The target is a DUF1330 domain-containing protein from Actinomycetes.

Target sequence: MSKGYVIFTEKISDSDALAAYSAAAVPSVIAAGGTAIIAGPPHLVAEGNWHGDITVVLEFESVATANAWYTGPDYQAVIAQRHEAATSNVVILEGFTPPTLA

Starting nanobody, numbered sequentially along the chain: EVQLQASGGGLVQAGGSLRLSCAASRSISRFLRLGWYRQAPGKQRELVASIILGALKNYPDSVKGRFAISRDNAENTVYLQMNSLKPEDTAVYYCNTKGFTGEQFWGQGTQVTVSS

The predicted pose of the binder on its target:
């Protein structure tokens, strides 16, 4: 089963509020079996325009688990805190398992 | 603008324990990442523990189960508890913070020496 990913790009309006939101949201990520694999500003914007001051990538065991976490009551209870702290783009993506070479 | 003071290093026999402390000059509750790194002679600096997004703890396999990162927000201090120490843990240990806007701060290193 392929992993599920949730990618946030956050244009920060209140960094203290964003930190408070993050601390409040992380228990719901852990309870869903998720983890953060990327969190921070872009090292380099090599081409084009990149939205946000930071990018966060969460990894879950599946896209179904990622969607269940995002829409679930524990995360939804704190989502307004993120909206107050930053303007965000959020996408849920399915990963893939690289094929085994014969 | 953030001062970090690492302490608690020293000489210890293999199998022993040490607790490192890193005191910050301002609140640590607001950092994206709090971390401990080490560098042994002739090797690259490597991460040994971090707290990300306020609560997510991460350890490389080489120390998992033996090292534990923690923090005390009231004292603005980050800790590294090191148990079951091995001679290969001998290194200079550094603490680091990374803010949500990307700024990083490093403490001075503290030497940990583990004798066989």
């Amino acid at each position: 089963m392929s992993k599920g990913y949730v990618i946030f790009t956050e244009k920060i309006s209140d960094s203290d509020a964003l930190a408070a939101y993050s601390a409040a949201a992380v228990p719901s990520v852990i309870a869903a079996g998720g983890t953060a694999i990327i969190a921070g500003p872009p090292h380099l914007v090599a081409e084009g325009n990149w939205h946000g001051d930071i990018t966060v990538v969460l990894e879950f065991e599946s896209v179904a688990t990622a969607n269940a976490w995002y829409t679930g009551p524990d995360y939804q209870a704190v989502i307004a805190q993120r909206h107050e702290a930053a303007t965000s783009n959020v996408v849920i993506l399915e990963g893939f398992t690289p094929p085994t070479l014969a | 603008e953030v001062q970090l003071q690492a302490s608690g290093g020293g000489l210890v026999q293999a199998g022993g324990s040490l607790r490192l402390s890193c005191a910050a000059s301002r609140s640590i509750s607001r950092f994206l990442r709090l971390g401990w790194y080490r560098q042994a002679p002739g090797k690259q600096r490597e991460l040994v523990a971090s707290i990300i997004l306020g609560a997510l703890k991460n350890y490389p396999d080489s120390v998992k189960g033996r090292f534990a990162i923690s923090r005390d927000n009231a004292e603005n201090t980050v800790y590294l508890q090191m148990n079951s120490l091995k001679p290969e843990d001998t290194a200079v240990y550094y603490c680091n913070t990374k803010g949500f806007t990307g700024e990083q701060f490093w403490g001075q290193g503290t030497q940990v020496t583990v004798s066989s």

Every structure here, and every judgment that a mutation strengthens binding, weakens it or leaves it alone, comes from computation rather than measurement.

## Mutant 1: R30N, L32S, L53I

Together, R30N, L32S and L53I are predicted to diminish binding greatly. In the starting binder's CDR1 loop, R30 forms a salt bridge with target D16 and L32 rests against target A39, while L53 in CDR2 meets target S22. The mutant cannot be placed reliably on the target, so its contacts are unknown. The starting design is kept.

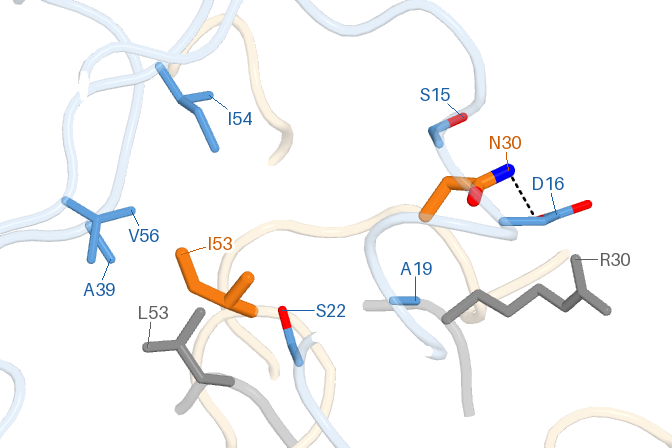
L53I and R30N near target D16, A19, S22 and A39, with old side chains in gray, new ones in orange and target residues in blue. Here and below, any dashes link polar atoms that lie close in one sampled model; the text goes by what most predictions agree on, which may be fewer bonds.

## Mutant 2: R30L, L32D

The R30L and L32D mutant scores far below the starting design and is dropped. Its binding position is uncertain. Leucine cannot form the salt bridge to target D16, and aspartate may be a poor neighbor for the nonpolar target A39, but the two effects cannot be separated.

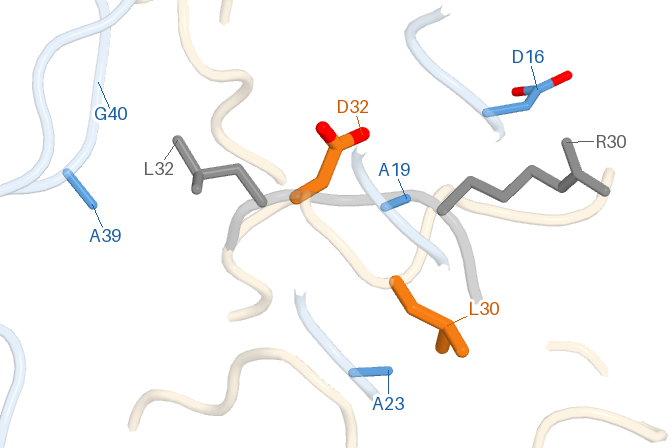
R30L and L32D, overlaid on the earlier pose, with target D16, A19, A23, A39 and G40.

## Mutant 3: R30F, K98R

For R30F with K98R, the predicted effect is strongly negative, and neither is kept. Binder K98, in CDR3, lies against target P41. Arginine preserves its positive charge, whereas phenylalanine removes the charge at binder position 30. With no dependable model of the complex, the cause stays open.

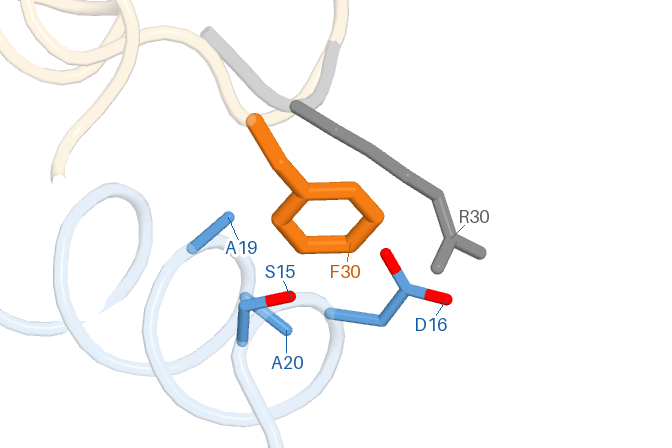
R30F, overlaid on the earlier pose, with target S15, D16, A19 and A20.

## Mutant 4: L53V

L53V alone is expected to give a much weaker binder, so leucine stays. That leucine touches S22 on a target helix, and the valine mutant finds no convincing placement. Valine is also hydrophobic, but it is shorter and branches closer to the backbone, which suggests that reach or shape matters here.

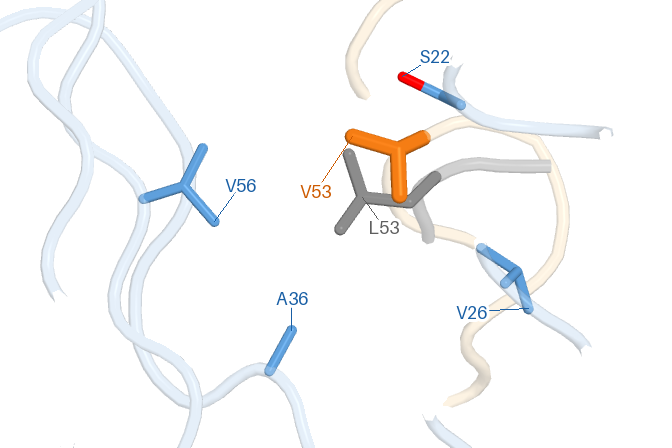
L53V with target S22, V26, A36 and V56.

## Mutant 5: L53M, F100S

Combining L53M with F100S is predicted to diminish binding sharply, and the pair is discarded. In the starting design, binder F100 in CDR3 covers target L18 and A19. Small, polar serine probably cannot replace that ring, although the mutant has no reliable pose and the methionine may also contribute.

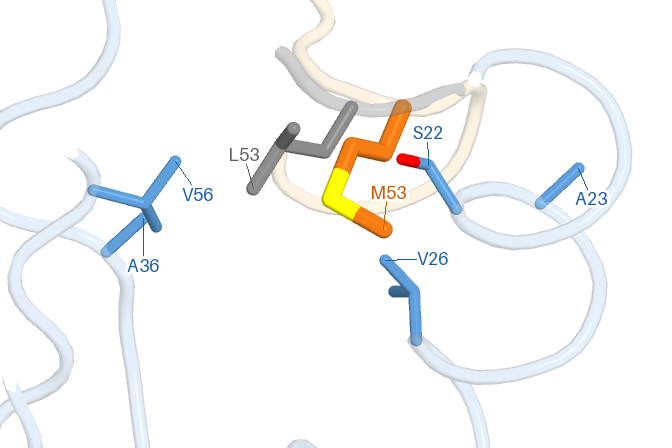
L53M, overlaid on the earlier pose, with target S22, A23, V26, A36 and V56.

## Mutant 6: S29G, R30V, L32Q

With S29G, R30V and L32Q, the nanobody scores far below the starting design, which stays in place. Binder S29 only grazes target A19, while binder R30 and L32 sit more firmly against target D16 and A39. A looser CDR1 or a polar group beside target A39 might be costly, but the model is too uncertain to tell.

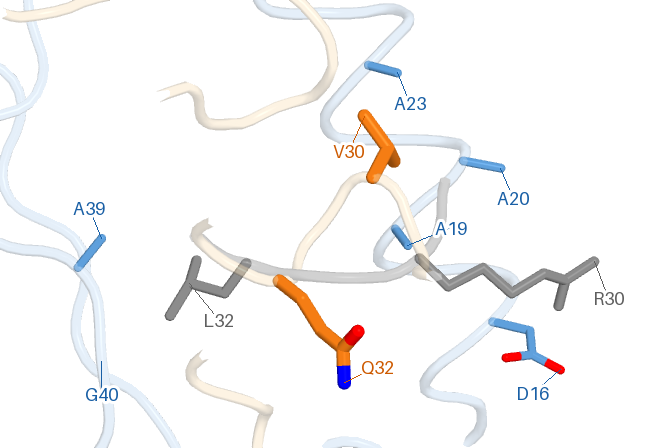
R30V and L32Q, overlaid on the earlier pose, with target D16, A19, A39 and G40.

## Mutant 7: R30H, I52T

The predicted effect of R30H with I52T is negative, though less severe than those before it. Binder I52 in CDR2 makes only a glancing contact with target A39, and threonine makes the position smaller and more polar. No trustworthy pose emerges to explain the result. The starting design remains the best design so far.

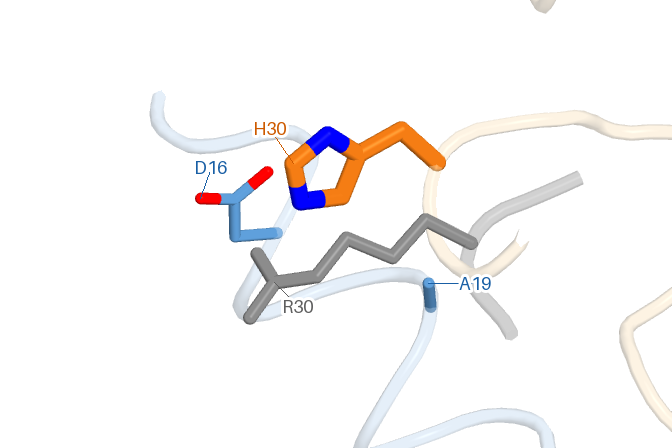
R30H with target D16 and A19.

## Mutant 8: A55E, F100W

A55E and F100W together are predicted to boost binding. Binder E55 in CDR2 leans on target V26, as alanine does. Binder W100 keeps the contacts with target L18 and A19 and extends to target S22 and I54. The broader ring is a plausible source of the gain, though it is not tested alone. Both mutations are carried forward.

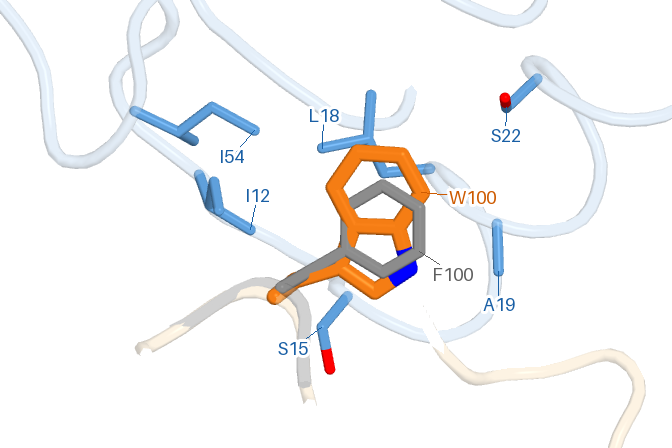
F100W with target I12, S15, L18, A19, S22 and I54.

## Mutant 9: L56F

Adding L56F gives a mutant that scores above mutant 8 and becomes the best design so far. At this CDR2 position, leucine contacts target V26, I30 and A36, and phenylalanine adds target V29 and T35. The ring appears to fill this largely hydrophobic patch between helix and strand more completely. Nearby, binder E55 gains contact with target I30, while binder L53 loses a backbone hydrogen bond to target S22.

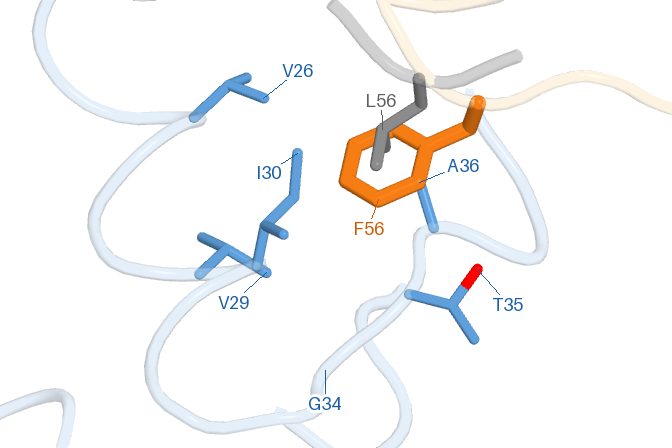
L56F with target V26, V29, I30, G34, T35 and A36.

## Mutant 10: L53F, K98R, G102F

The mutant carrying L53F, K98R and G102F is expected to be a stronger binder than mutant 9, and all three are kept. Each position goes from a light touch to real packing. Binder F53 settles against target V26, A36, A39 and V56. In CDR3, R98 meets target P41, and F102 reaches target I12, P41, D53 and I54.

The neighbors adjust too. Binder L32 picks up target I54, binder I52 meets target A36, and binder N58 hydrogen-bonds to that alanine's backbone. Binder W100 leaves target I54, and the salt bridge from binder R30 to target D16 disappears. Wider nonpolar contact probably outweighs these losses, but no single mutation can take the credit.

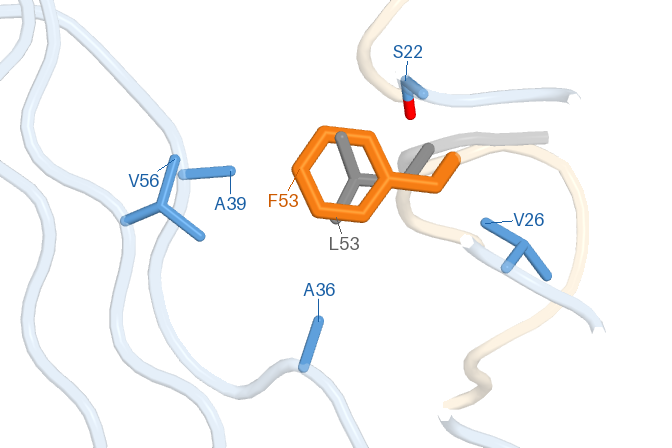
L53F with target S22, V26, A36, A39 and V56.

## Mutant 11: F53W, F56I, R98S

F53W, F56I and R98S have a strongly negative predicted effect, leaving mutant 10 as the best design so far. The complex cannot be modelled with confidence. Tryptophan may be too bulky beside target V26 and A39, isoleucine may cover less of the patch around target V29, and serine may fall short of target P41.

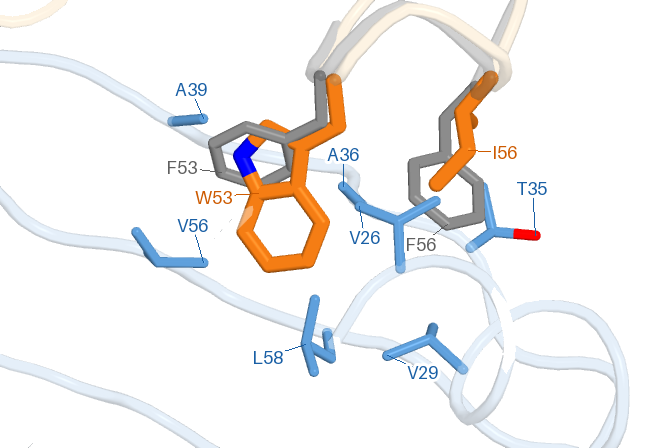
F53W and F56I with target V26, V29, T35, A36, A39 and V56.

## Mutant 12: F53L, F56L, W100F

Restoring three starting residues through F53L, F56L and W100F is predicted to diminish binding greatly. Binder L53 makes a backbone hydrogen bond to target S22 but packs only against target A39. Binder L56 gives up target V29 and T35, and binder F100 gives up target S22. Binder E55 also slips off target V26. Smaller side chains seem to leave the surface underfilled, despite new contacts from binder R30 to target A19 and A20. Mutant 10 stands.

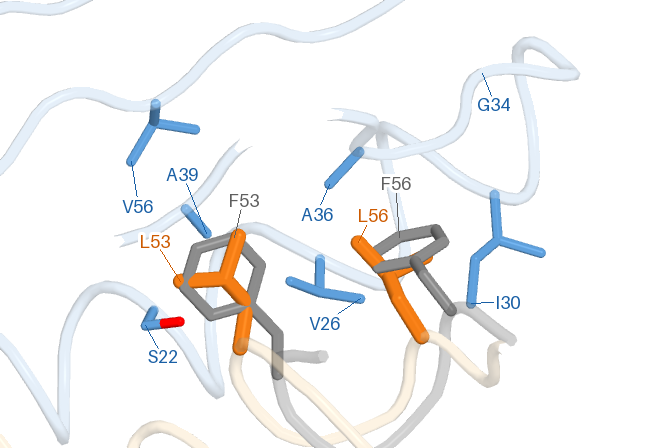
F56L and F53L with target S22, V26, I30, A36, A39 and V56.

## Mutant 13: R30D, T101N

With R30D and T101N, the design scores above mutant 10, and both mutations are carried forward. Beforehand, binder R30 merely brushes target D16, A19 and A20, and binder T101 in CDR3 brushes target S15. Neither replacement holds a steady contact with the target, so the contacts do not explain the gain. The result does indicate that this version of the binder can do without R30.

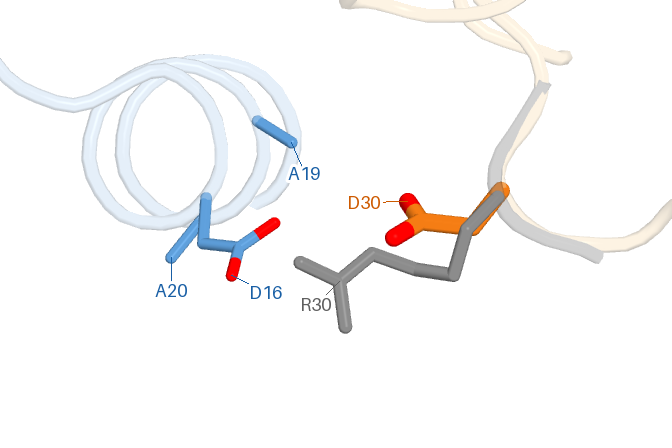
R30D with target D16, A19 and A20.

## Mutant 14: L32Q, F56L

L32Q and F56L are expected to make a much weaker binder than mutant 13 and are not kept. Binder Q32 trades packing against target A39 and I54 for a hydrogen bond to the A39 backbone. Binder L56 retains only target V26 and I30, and binder I52 shifts from target A36, I37 and I38 to A39. Binder R98 also gains a hydrogen bond to the target A39 backbone, and binder F53 meets target S22. These additions apparently cannot repay the lost hydrophobic packing.

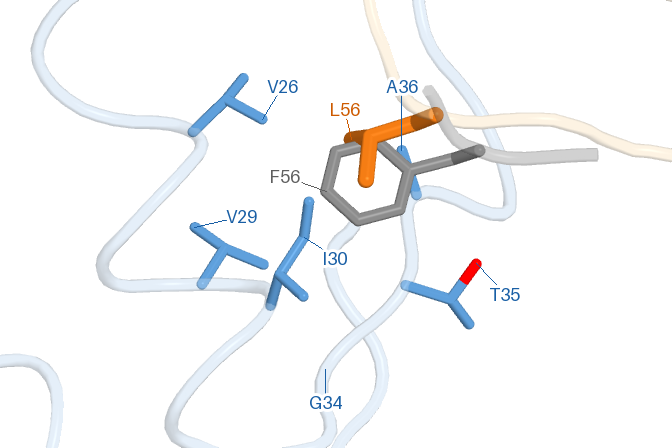
F56L with target V26, V29, I30, G34, T35 and A36.

## Mutant 15: L32M, W100Y, F102V

For L32M, W100Y and F102V, the predicted effect is positive, making this the best design so far. Binder M32 preserves the nonpolar contacts with target A39 and I54. Binder Y100 keeps target L18, A19 and S22 and adds S15, so a ring with a polar tip may suit this partly polar helix. Binder V102 only skims target I12, D53 and I54, while binder I52 gains target A39 and binder F53 gains target S22. The contributions cannot be separated, but a large ring at binder position 102 seems unnecessary.

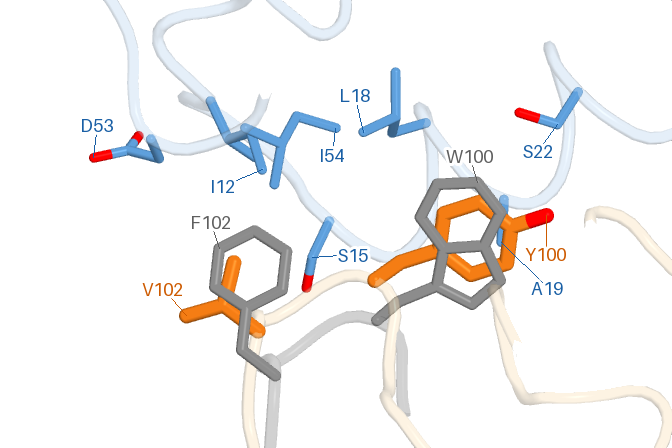
W100Y and F102V with target I12, S15, L18, A19, S22, D53 and I54.

## Mutant 16: F53I, F56L, V102G

The combination of F53I, F56L and V102G scores far below mutant 15 and is set aside. It yields no reliable pose. Binder V102 has little contact to lose, so the likelier cause is removal of the two CDR2 rings, which both lie against target V26 and A36.

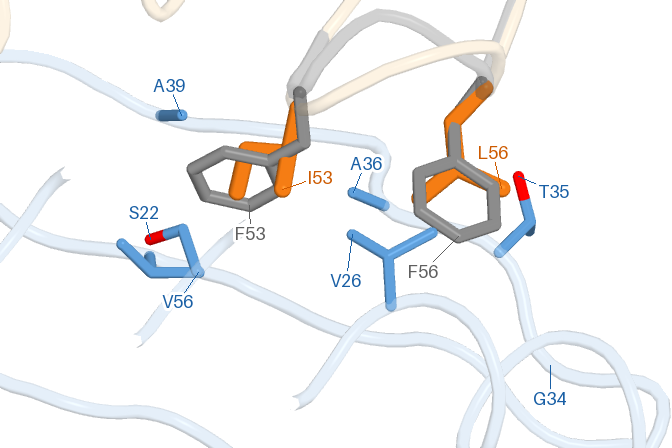
F56L and F53I, overlaid on the earlier pose, with target S22, V26, T35, A36, A39 and V56.

## Mutant 17: I52W, Y100S

Introducing I52W and Y100S is predicted to diminish binding severely, so mutant 15 is retained. There, binder I52 runs along the target strand from A36 to A39, and binder Y100 covers the helix around target L18. Tryptophan might crowd the strand and serine might leave the helix uncovered, but the mutant's placement is too uncertain to confirm either.

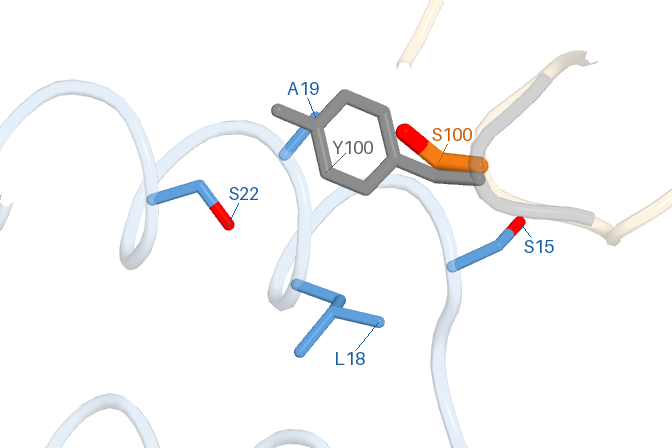
Y100S with target S15, L18, A19 and S22.

## Mutant 18: F56Y, N58L, Y100S

With F56Y, N58L and Y100S, the nanobody is expected to be a far weaker binder than mutant 15, and none is adopted. No dependable pose results, but each mutation has a possible cost. Tyrosine brings a hydroxyl toward nonpolar target V29 and I30, a leucine side chain cannot hydrogen-bond to the target A36 backbone, and serine removes the ring beside target L18.

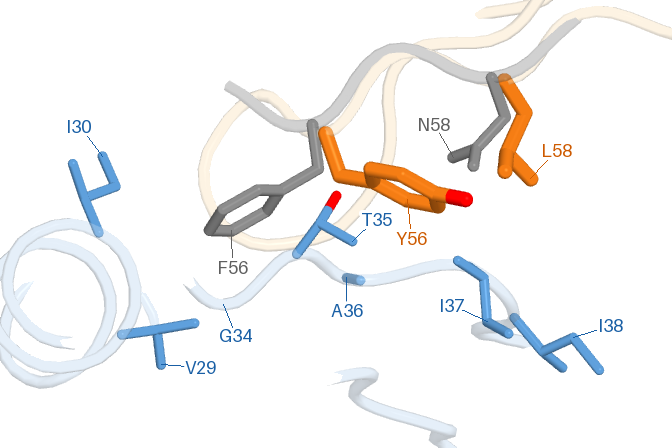
F56Y and N58L, overlaid on the earlier pose, with target V29, I30, T35, A36, I37 and I38.

## What the target wants

The best design overall is mutant 15, which scores far above the starting design and has a confidently predicted interface. It carries R30D, L32M, L53F, A55E, L56F, K98R, F100Y, T101N and G102V.

Final sequence: EVQLQASGGGLVQAGGSLRLSCAASRSISDFMRLGWYRQAPGKQRELVASIIFGEFKNYPDSVKGRFAISRDNAENTVYLQMNSLKPEDTAVYYCNTRGYNVEQFWGQGTQVTVSS

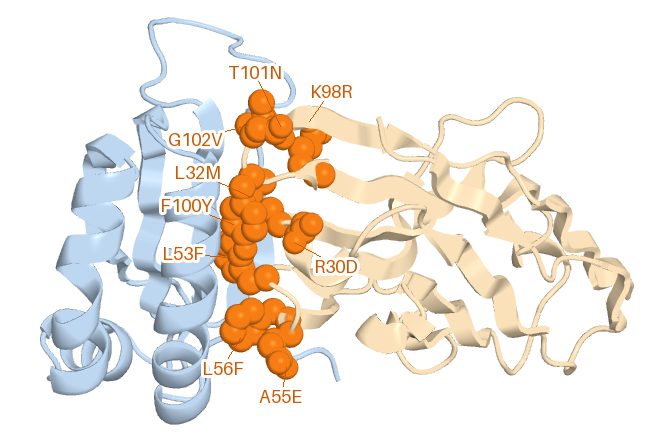
The whole final complex, with the target in pale blue, the binder in pale orange and side chains that differ from the start as orange spheres.

The predictions favor broad hydrophobic packing centered on the binder's CDR2. Phenylalanine at binder position 56, covering target V26, V29, I30, T35 and A36, has the clearest support because it is tested alone. Phenylalanine is also favored at binder position 53, where it spans from target S22 and V26 to A36, A39 and V56. Around these rings, binder I52 follows the target strand, binder N58 hydrogen-bonds to its backbone at A36, and binder E55 rests on target V26 and I30.

Outside CDR2, the models prefer tyrosine or tryptophan at binder position 100, against target L18, A19 and S22, and leucine or methionine at binder position 32, against target A39 and I54. Binder R98 supplies a long side chain beside target P41. These preferences are less certain because they come from combined mutations.

The predictions argue against smaller aliphatic residues at binder positions 53 and 56, serine at 100, and polar or charged residues at 32. Bulk alone is no guarantee, since tryptophan at binder position 52 or 53 and tyrosine at 56 appear only in mutants predicted to bind much more weakly. Once the packing is in place, the salt bridge to target D16 appears dispensable, and trading nonpolar contact for extra hydrogen bonds is not favored.